# Substitutions in a minibinder against a Streptomyces transcriptional repressor

An arginine on a helix of the target, a Streptomyces transcriptional repressor, stood out in this site: its long, positively charged side chain met both acidic and hydrophobic residues of an 87-residue minibinder. All structures and binding outcomes here were predicted from models of the interface, and none was measured.

Target sequence, possibly one domain of the protein: MGNLSSPPRGDVRPTDLRALLRRGGLRCTAARLLVLAVLGAPECHLSAAEIRAELPRIGSAVHHTTVYRTLDALTAVGLVHVVHGPGPTRYGITGEPHHHAVCQGCGGVSAVAAAHLAEAVRRIEELTGLRPDSSGSLMLFGLCGDCG

Starting binder: SDADDFDLSFSKDERKLVKEILALVAEYDEVEEKGDEEAIKEYKKKFLKAVDELSEVIKNHGEDSPALKTLIRAVGSLYREAKEELQ

The two are predicted to dock like this:
């Protein structure tokens, strides 16, 4: 339990970042590549402030308003997704479908591959009539071992 | 404070090199879309040289910089691809 270390296909490797942007219909800009590089680990969900702290502070490409515009653009085309929980909104690279476990104590986010929860989701659909959209994910809130 | 980011660990020449690399990254798709084989070759040589110089800067800098690591990650696959294509 809680050993959900990576989403399927999980990591976005540096070799794929330009191709990712093009598949999303986005021009390759320095800001977009840098933000994706920061988010490139499969378990990585960071706030905008945490992302900005990892960026080079050289030139306007990394100004804080550019980071928000970049995250908005990446989210709008589905290359990045958001996770809401305690504290600031966190962003992660969209990969294989997955769900999130969020610690209410520390704000930590763990990914759960959707394949592991397929039967549970199906049963929720049967019981509620709610159909998840193609990008929908479950959010499970609780306390991690360190906070519990 | 004059709209410039201040990473005081970088010299003026080092900051210029990083700006050059970021500009080259931004041009990559446009250069390839034009399909001018000689322009693509010249662009990739320039890109590879700039990244090689950055790698030397990182070695000589002596400090571990998250920003430089991020830049290297962002360009690493592009670098390998360009190097293989120029052979």
């Amino acid at each position: 339990m809680g050993n959900l270390s990576s989403p399927p296909r999980g990591d976005v490797r540096p070799t794929d970042l330009r191709a990712l942007l093009r598949r999303g219909g986005l021009r390759c800009t320095a800001a977009r590549l840098l933000v994706l590089a920061v988010l490139g680990a499969p378990e990585c969900h960071l706030s905008a402030a945490e992302i900005r702290a990892e960026l080079p502070r050289i030139g306007s490409a990394v100004h804080h308003t550019t980071v928000y515009r970049t995250l908005d653009a990446l989210t709008a085309v589905g290359l990045v997704h958001v996770v809401h929980g305690p504290g600031p909104t966190r962003y992660g690279i969209t990969g294989e479908p997955h769900h999130h476990a969020v610690c209410q104590g520390c704000g930590g986010v763990s990914a759960v591959a959707a394949a592991h929860l397929a039967e549970a989701v199906r049963r929720i659909e049967e019981l509620t009539g709610l159909r998840p959209d193609s990008s929908g994910s479950l959010m499970l809130f609780g306390l991690c071992g360190d906070c519990g | 404070s004059d709209a410039d980011d201040f990473d005081l660990s970088f010299s003026k020449d080092e900051r210029k090199l990083v700006k050059e690399i970021l500009a080259l990254v931004a041009e990559y798709d446009e250069v390839e879309e034009k399909g001018d084989e000689e322009a693509i070759k010249e662009y990739k040589k320039k890109f590879l040289k700039a990244v090689d110089e950055l790698s030397e800067v990182i070695k000589n800098h002596g400090e571990d910089s998250p920003a430089l690591k991020t830049l290297i990650r962002a360009v690493g696959s592009l670098y390998r691809e360009a190097k293989e294509e120029l052979q």

That arginine was the target's Arg18. It formed salt bridges with binder Asp29 and Glu32 in helix 1 and Glu81 in helix 3, with binder Tyr28 and Leu78 against it. Helix 1 also covered target Ala30 and Ile58, helix 3 rested on target Leu33 and Leu34, and the binder's N-terminal loop reached target Arg57 and Ile58. Each trial was compared with the parent, meaning the best design up to that point.

## Trial 1: T70N+S77T

With T70N+S77T, predicted affinity decreased sharply. In the parent's helix 3, Thr70 had grazed target Leu34, Ala37, Val38, Glu54 and Leu55, and Ser77 had brushed target Asp16. Asparagine is more polar than threonine and may have suited that mostly greasy patch poorly, while the new threonine added bulk. The variant could not be placed reliably, so neither explanation could be checked.

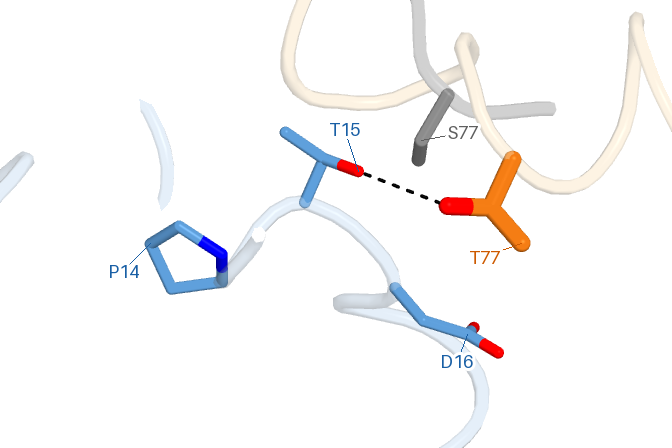
S77T beside target Pro14, Thr15 and Asp16, with the old side chain gray, the new one orange and target residues blue, as in all the close-ups. The close-ups each come from a single predicted structure, whose polar contacts are dashed; the description keeps to bonds found in a majority of the models.

## Trial 2: R15L+K19E

R15L+K19E was far less likely to bind, by the model. Both positions lay in helix 1, where Arg15 had made no lasting target contact and Lys19 had leaned on target Ile58. Glutamate offers a shorter hydrocarbon stem than lysine, and the pair also removed positive charge. No dependable pose emerged, and the two effects could not be separated.

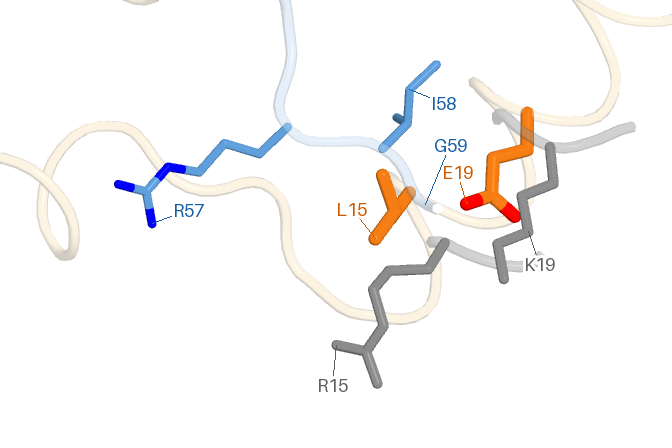
K19E and R15L near target Arg57, Ile58 and Gly59.

## Trial 3: L8S+E30D

L8S+E30D scored above the parent and replaced it. Binder position 8, in the loop, made no consistent target contact as leucine or serine. In helix 1, Glu30 had also lacked a partner, but Asp30 formed a salt bridge with target Arg27. The shorter acid may have held its charge in a better place.

Elsewhere, binder Asp29 settled against target Arg27, binder Ser77 met target Arg18, and binder Asp7 gained a backbone-to-backbone hydrogen bond with target Arg57. The new bridge was a plausible cause, though neither substitution was tested alone.

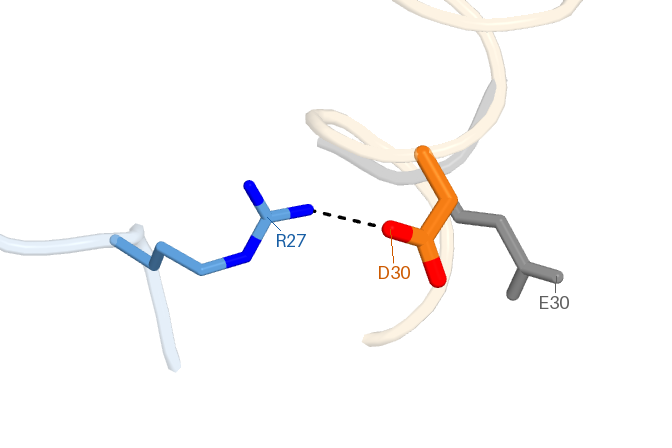
E30D and target Arg27, with the old binder superimposed on the new pose.

## Trial 4: Y28E+E81Q

Y28E+E81Q was predicted to be very harmful. The binder's Tyr28 had rested against target Arg18, while its Glu81 had bridged target Arg18 and Arg22. Glutamate at 28 gave up the ring's packing surface, and glutamine at 81 gave up the charge. Adding an acid near Arg18 apparently did not compensate, although the pose was too uncertain to show why.

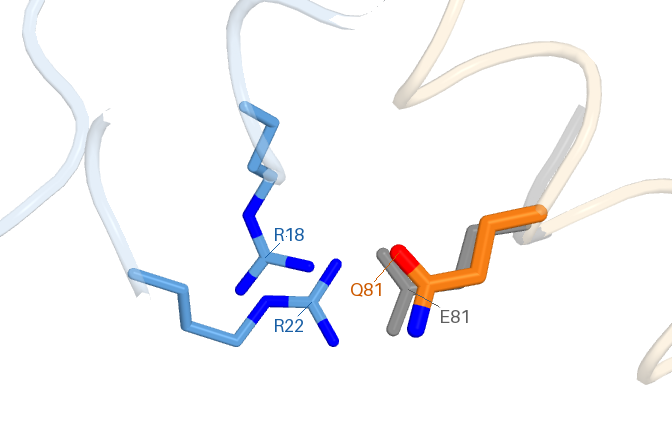
E81Q near target Arg18 and Arg22, with the variant overlaid on the earlier design's pose.

## Trial 5: D29L

D29L alone scored far below the parent. Asp29, in helix 1, had formed a salt bridge with target Arg18, lain against target Arg27 and hydrogen-bonded to the backbone of target Cys28. Leucine is similar in shape but its side chain can make neither polar interaction, which probably explains why the model no longer found a reliable pose.

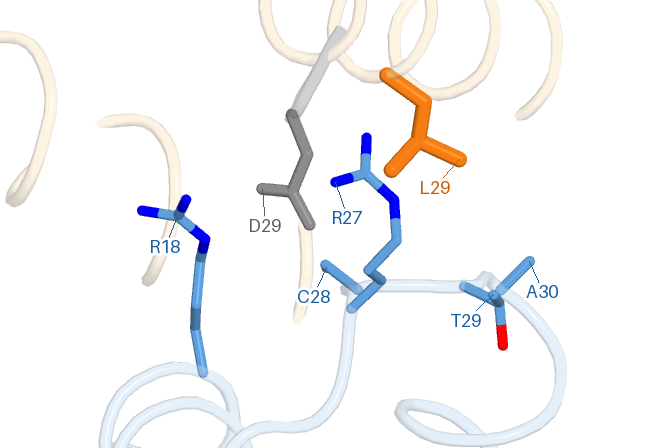
D29L among target Arg18, Arg27, Cys28, Thr29 and Ala30, with the variant overlaid on the earlier design's pose.

## Trial 6: F6E+T70I

The F6E+T70I variant was predicted to bind worse. The binder loop's Phe6 had covered target Ile58 and Gly59, whereas Glu6 made no regular contact. Binder position 70 traded threonine's contact with target Pro56 for isoleucine's contacts with target Ala37, Val38 and Ile58.

The pose shifted. Binder Val51 and Arg73 found new contacts, but binder Asp7 lost its backbone bond, and binder Val18 and Val25 left target Ile58 and Ala30. The added packing seemingly did not repay the losses in the loop and helix 1.

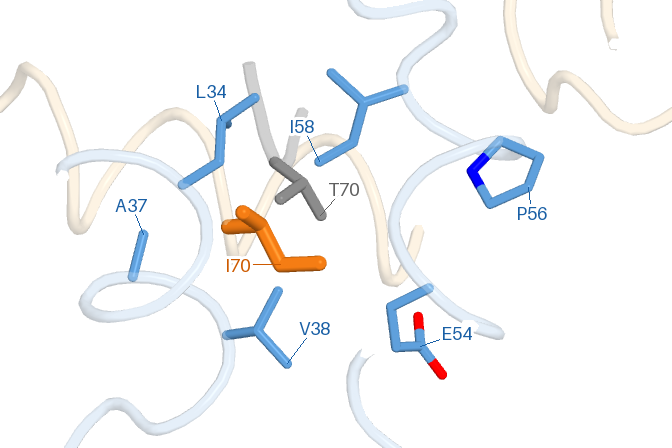
T70I with target Leu34, Ala37, Val38, Glu54, Pro56 and Ile58.

## Trial 7: R73K+E81D

R73K+E81D left predicted affinity about unchanged, and the parent was kept. In helix 3, Lys73 reproduced arginine's packing and hydrogen bond to the backbone of target Ala37. The shorter Asp81 only skimmed target Arg18, giving up glutamate's bridges to target Arg18 and Arg22, and binder Ser77 also left Arg18. Those bridges therefore looked dispensable, at least with an acid still nearby.

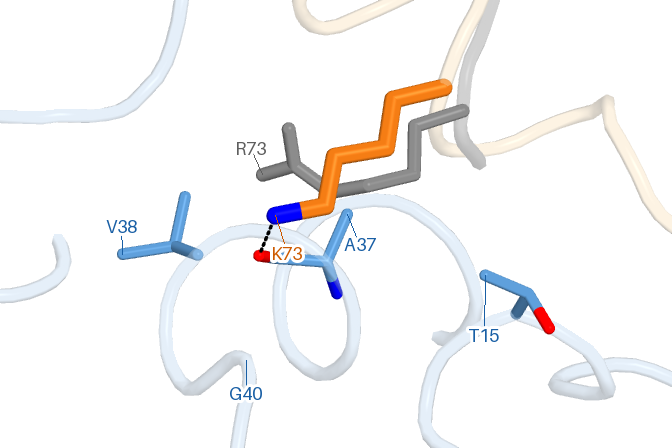
R73K near target Thr15, Ala37, Val38 and Gly40.

## Trial 8: D29I+T70Q

Predicted affinity fell steeply with D29I+T70Q, and no trustworthy pose remained. Like leucine, isoleucine could not supply binder Asp29's bonds to target Arg18 and Cys28. Glutamine put a longer polar side chain where binder Thr70 had met target Pro56. Given trial 5, losing the aspartate may have been enough.

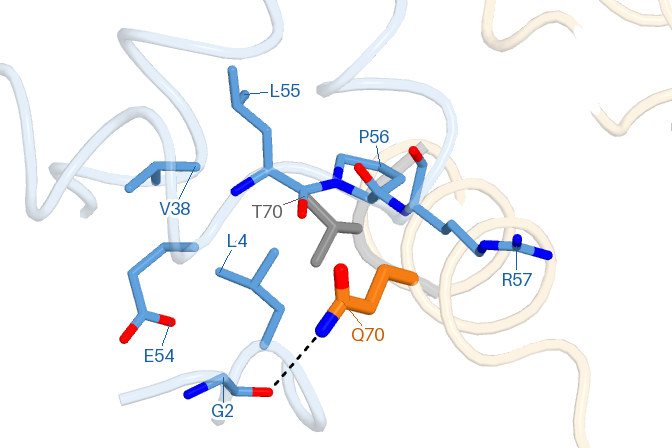
T70Q among target Gly2, Leu4, Val38, Glu54, Leu55, Pro56 and Arg57.

## Trial 9: R73I

R73I was predicted to be harmless, but was not carried forward. Binder Arg73 had lain against target Ala37 and bonded to its backbone, while isoleucine only brushed it. Binder Asp5 gained contact with target Gly59, and binder Ser77 lost target Arg18. Together with the lysine variant, this suggested a tolerant position whose hydrogen bond contributed little.

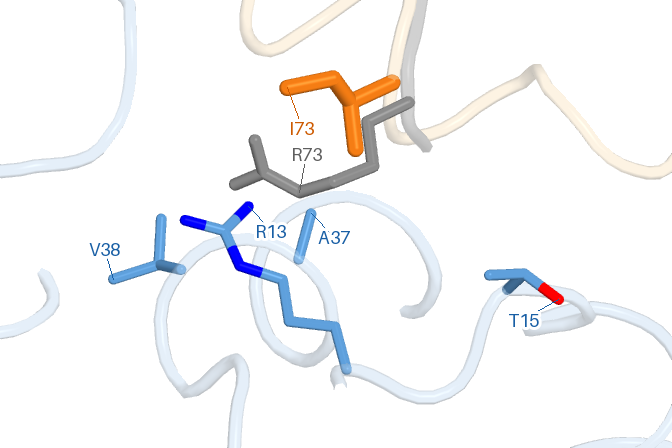
R73I near target Arg13, Thr15, Ala37 and Val38.

## Trial 10: D4Y+Y28N

By the model, D4Y+Y28N was much less likely to bind. The binder loop's Asp4 had only grazed target Gly59 and Ser60, and tyrosine added a large ring there. Asparagine replaced the binder ring that had flanked target Arg18. This echoed the polar replacement of Tyr28 in trial 4, but with a second substitution and no reliable pose, the cause stayed open.

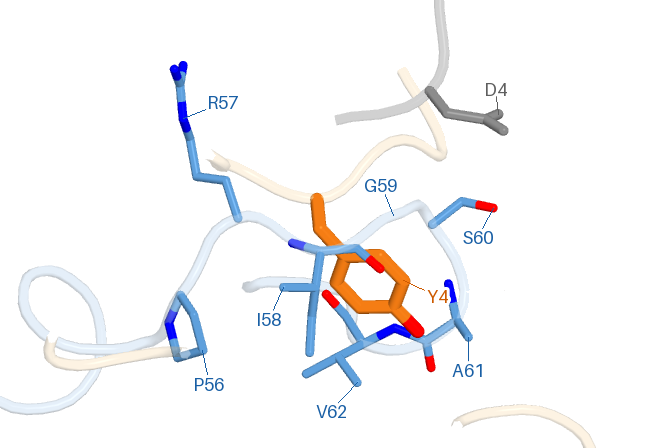
D4Y beside target Pro56 through Val62, with the variant overlaid on the earlier design's pose.

## Trial 11: D7M

D7M increased predicted affinity and became the parent. Asp7, in the binder's loop, had shared a backbone hydrogen bond with target Arg57, while Met7 lightly touched target Ile58.

The pose shifted, bringing binder Phe6 onto target Pro56, binder Lys19 onto target Ile58 and binder Leu22 onto target Ala30. Binder Phe10, Ser77 and Leu78 lost contacts. A flexible, nonpolar side chain plausibly suited the surroundings of Ile58, though the benefit may have come more from the repositioning than from methionine's own faint contact.

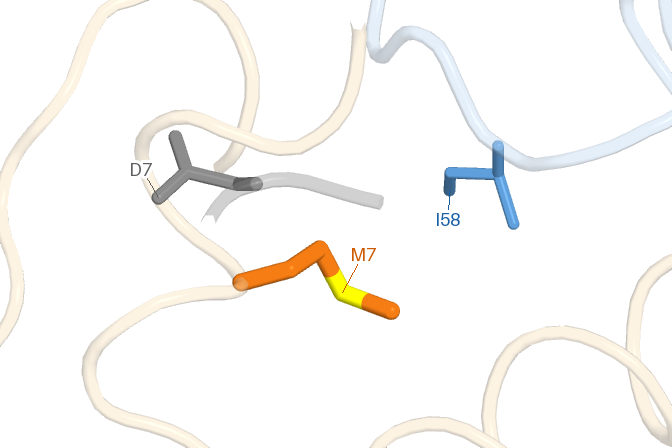
D7M and target Ile58, with the old binder superimposed on the new pose.

## Trial 12: S55R+G76A

S55R+G76A was predicted to bind far worse. Ser55, in helix 2, had skimmed target Asn3 and Leu4, but Arg55 found no stable partner. In helix 3, Gly76 had been close to target Leu4, and Ala76 met target Pro14 instead.

Both side chains grew, and the binder moved. Its Phe6 and Ser77 gained contacts, but its Lys19, Leu22 and Val51 came off target Ile58, Ala30 and Leu4, respectively. The extra bulk may have unseated the helices.

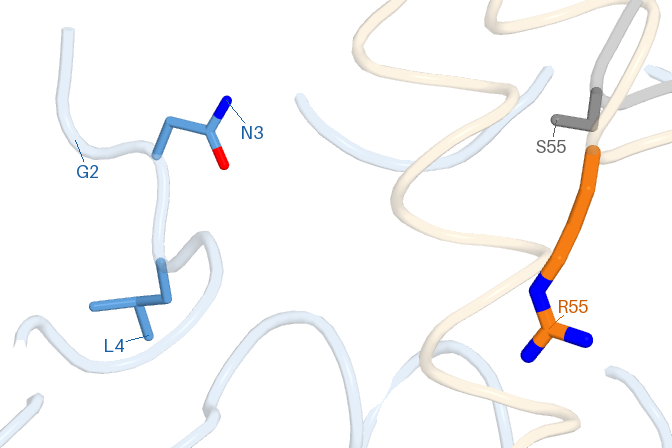
S55R near target Gly2, Asn3 and Leu4.

## Trial 13: A67T+R80G

A67T+R80G scored level with the parent, which stayed. In helix 3, Ala67 had rested on target Pro56, whereas Thr67 only grazed target Arg57. Binder Arg80 had sat near the like charge of target Arg13; glycine removed that pairing and made marginal contact with target Arg18. Relief of repulsion may have offset lost packing, but the pose was different, making that inference weak.

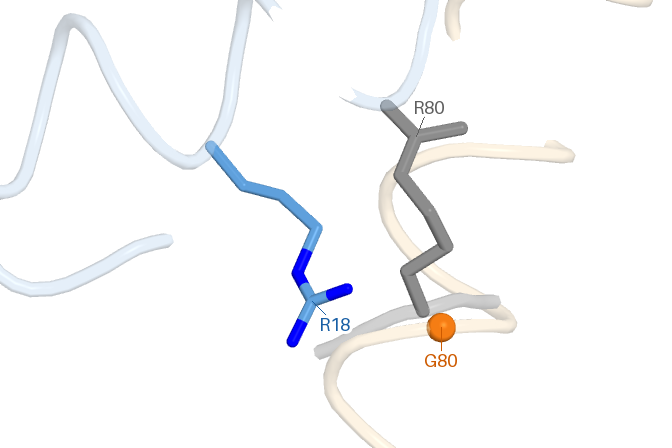
R80G and target Arg18, with the old binder superimposed on the new pose.

## Trial 14: A26N+Y28V

A26N+Y28V was predicted to be helpful, and both substitutions were carried forward. In helix 1, Ala26 had scarcely reached target Cys28, while Asn26 hydrogen-bonded to the backbone of target Ala30. Binder Val28 kept tyrosine's contact with target Arg18 and added target Cys28. Binder Glu81 regained its bridge to target Arg22, although binder Val51, Pro66 and Ala67 lost contacts.

An aromatic ring was thus not required at 28. Valine's compact nonpolar surface could have supplied packing that glutamate and asparagine could not, though its share of the gain was not isolated.

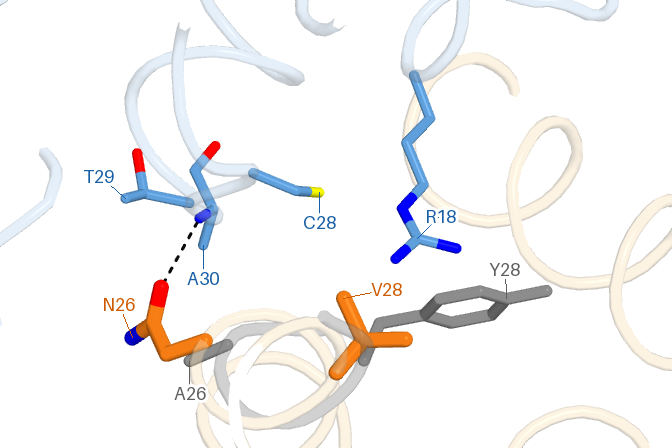
Y28V and A26N with target Arg18, Cys28, Thr29 and Ala30.

## Trial 15: P66R

P66R made no appreciable difference to predicted affinity and was not kept. Pro66, in helix 3, had lightly touched target Glu54, and Arg66 formed a salt bridge with it. Such a bridge may gain little when water competes for both charges.

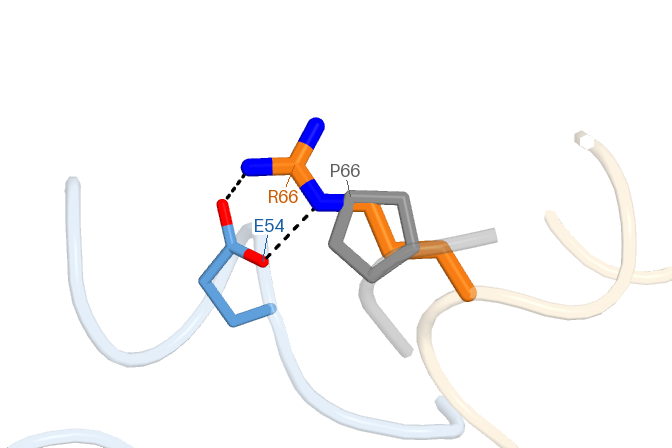
P66R beside target Glu54.

## Trial 16: S9D+P66R

S9D+P66R likewise scored about the same, leaving the parent in place. Binder Arg66 again bridged target Glu54, and loop position 9 had no persistent contact as serine or aspartate. Binder Ala67 and Leu71 gained packing on target Pro56 and Leu34, while binder Phe6 left Pro56 and binder Thr70 left target Leu34 and Val38. These exchanges may have cancelled out.

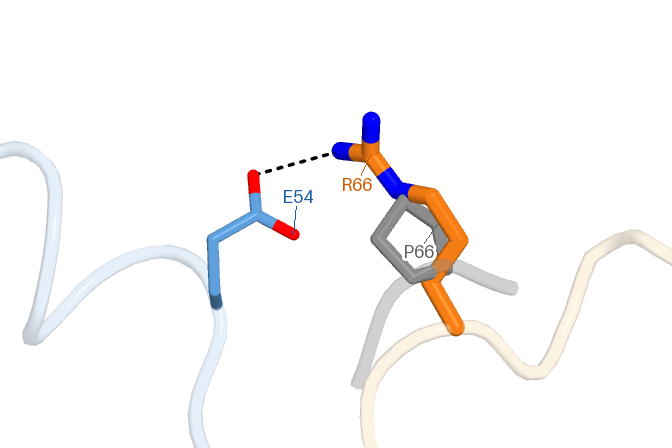
P66R, from the S9D+P66R variant, beside target Glu54.

## Trial 17: K46A+L78V

K46A+L78V was predicted to be neutral and was not adopted. Position 46, in helix 2, had no regular target contact before or after. In helix 3, Leu78 had brushed target Arg18, and Val78 brushed target Arg18, Cys28 and Leu33. Binder Ser77 lost a hydrogen bond to the backbone of target Thr15. Neither position appeared to carry much of the interface.

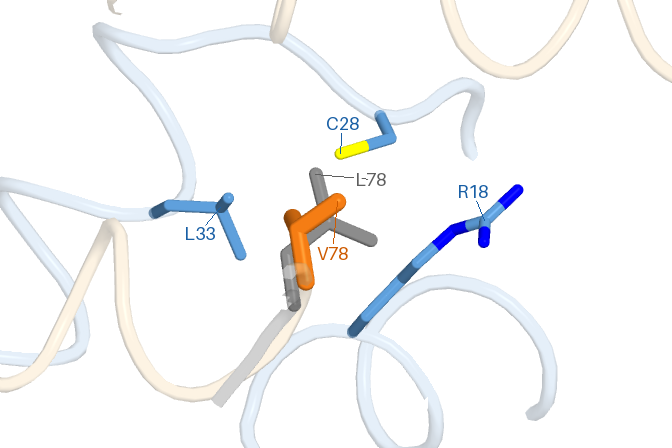
L78V near target Arg18, Cys28 and Leu33.

## The final design

The best design came from trial 14 and carried D7M+L8S+A26N+Y28V+E30D. It was predicted to bind far better than the start, with a confidently modelled interface.

Final sequence: SDADDFMSSFSKDERKLVKEILALVNEVDDVEEKGDEEAIKEYKKKFLKAVDELSEVIKNHGEDSPALKTLIRAVGSLYREAKEELQ

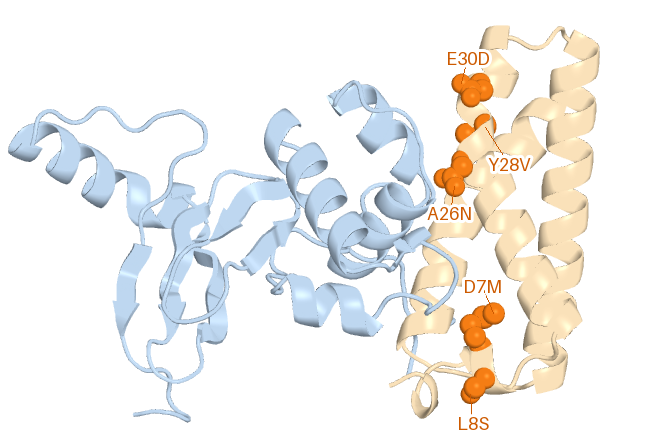
The final complex, with the target pale blue, the binder pale orange and side chains that differ from the start as orange spheres.

## What this target wants from a binder

The predictions favored acids facing the target's arginines. Binder Asp29 had the clearest support, joining target Arg18 to a hydrogen bond with the backbone of target Cys28. Binder Glu32 and Glu81 also bridged Arg18, and binder Asp30 and Glu33 bridged target Arg27. Within this charged region, the preferred design had a nonpolar side chain at binder position 28 and an asparagine at 26 that reached the backbone of target Ala30.

The models also favored hydrocarbon packing alongside those charges: binder Phe6 on target Pro56, binder Met7, Val18 and Lys19 on target Ile58, and binder Leu22 and Val25 on target Ala30. In helix 3, the small Thr70 and Ala74 covered the patch formed by target Leu33, Leu34 and Val38. Binder positions 66, 73 and 78 tolerated the changes tried.

Above all, the predictions argued against a hydrophobic replacement for binder Asp29. On weaker evidence from paired substitutions, they disfavored glutamate or asparagine at 28, acids at 6 or 19, replacing Thr70, and added bulk at 55 and 76. A new salt bridge alone did not guarantee higher predicted affinity.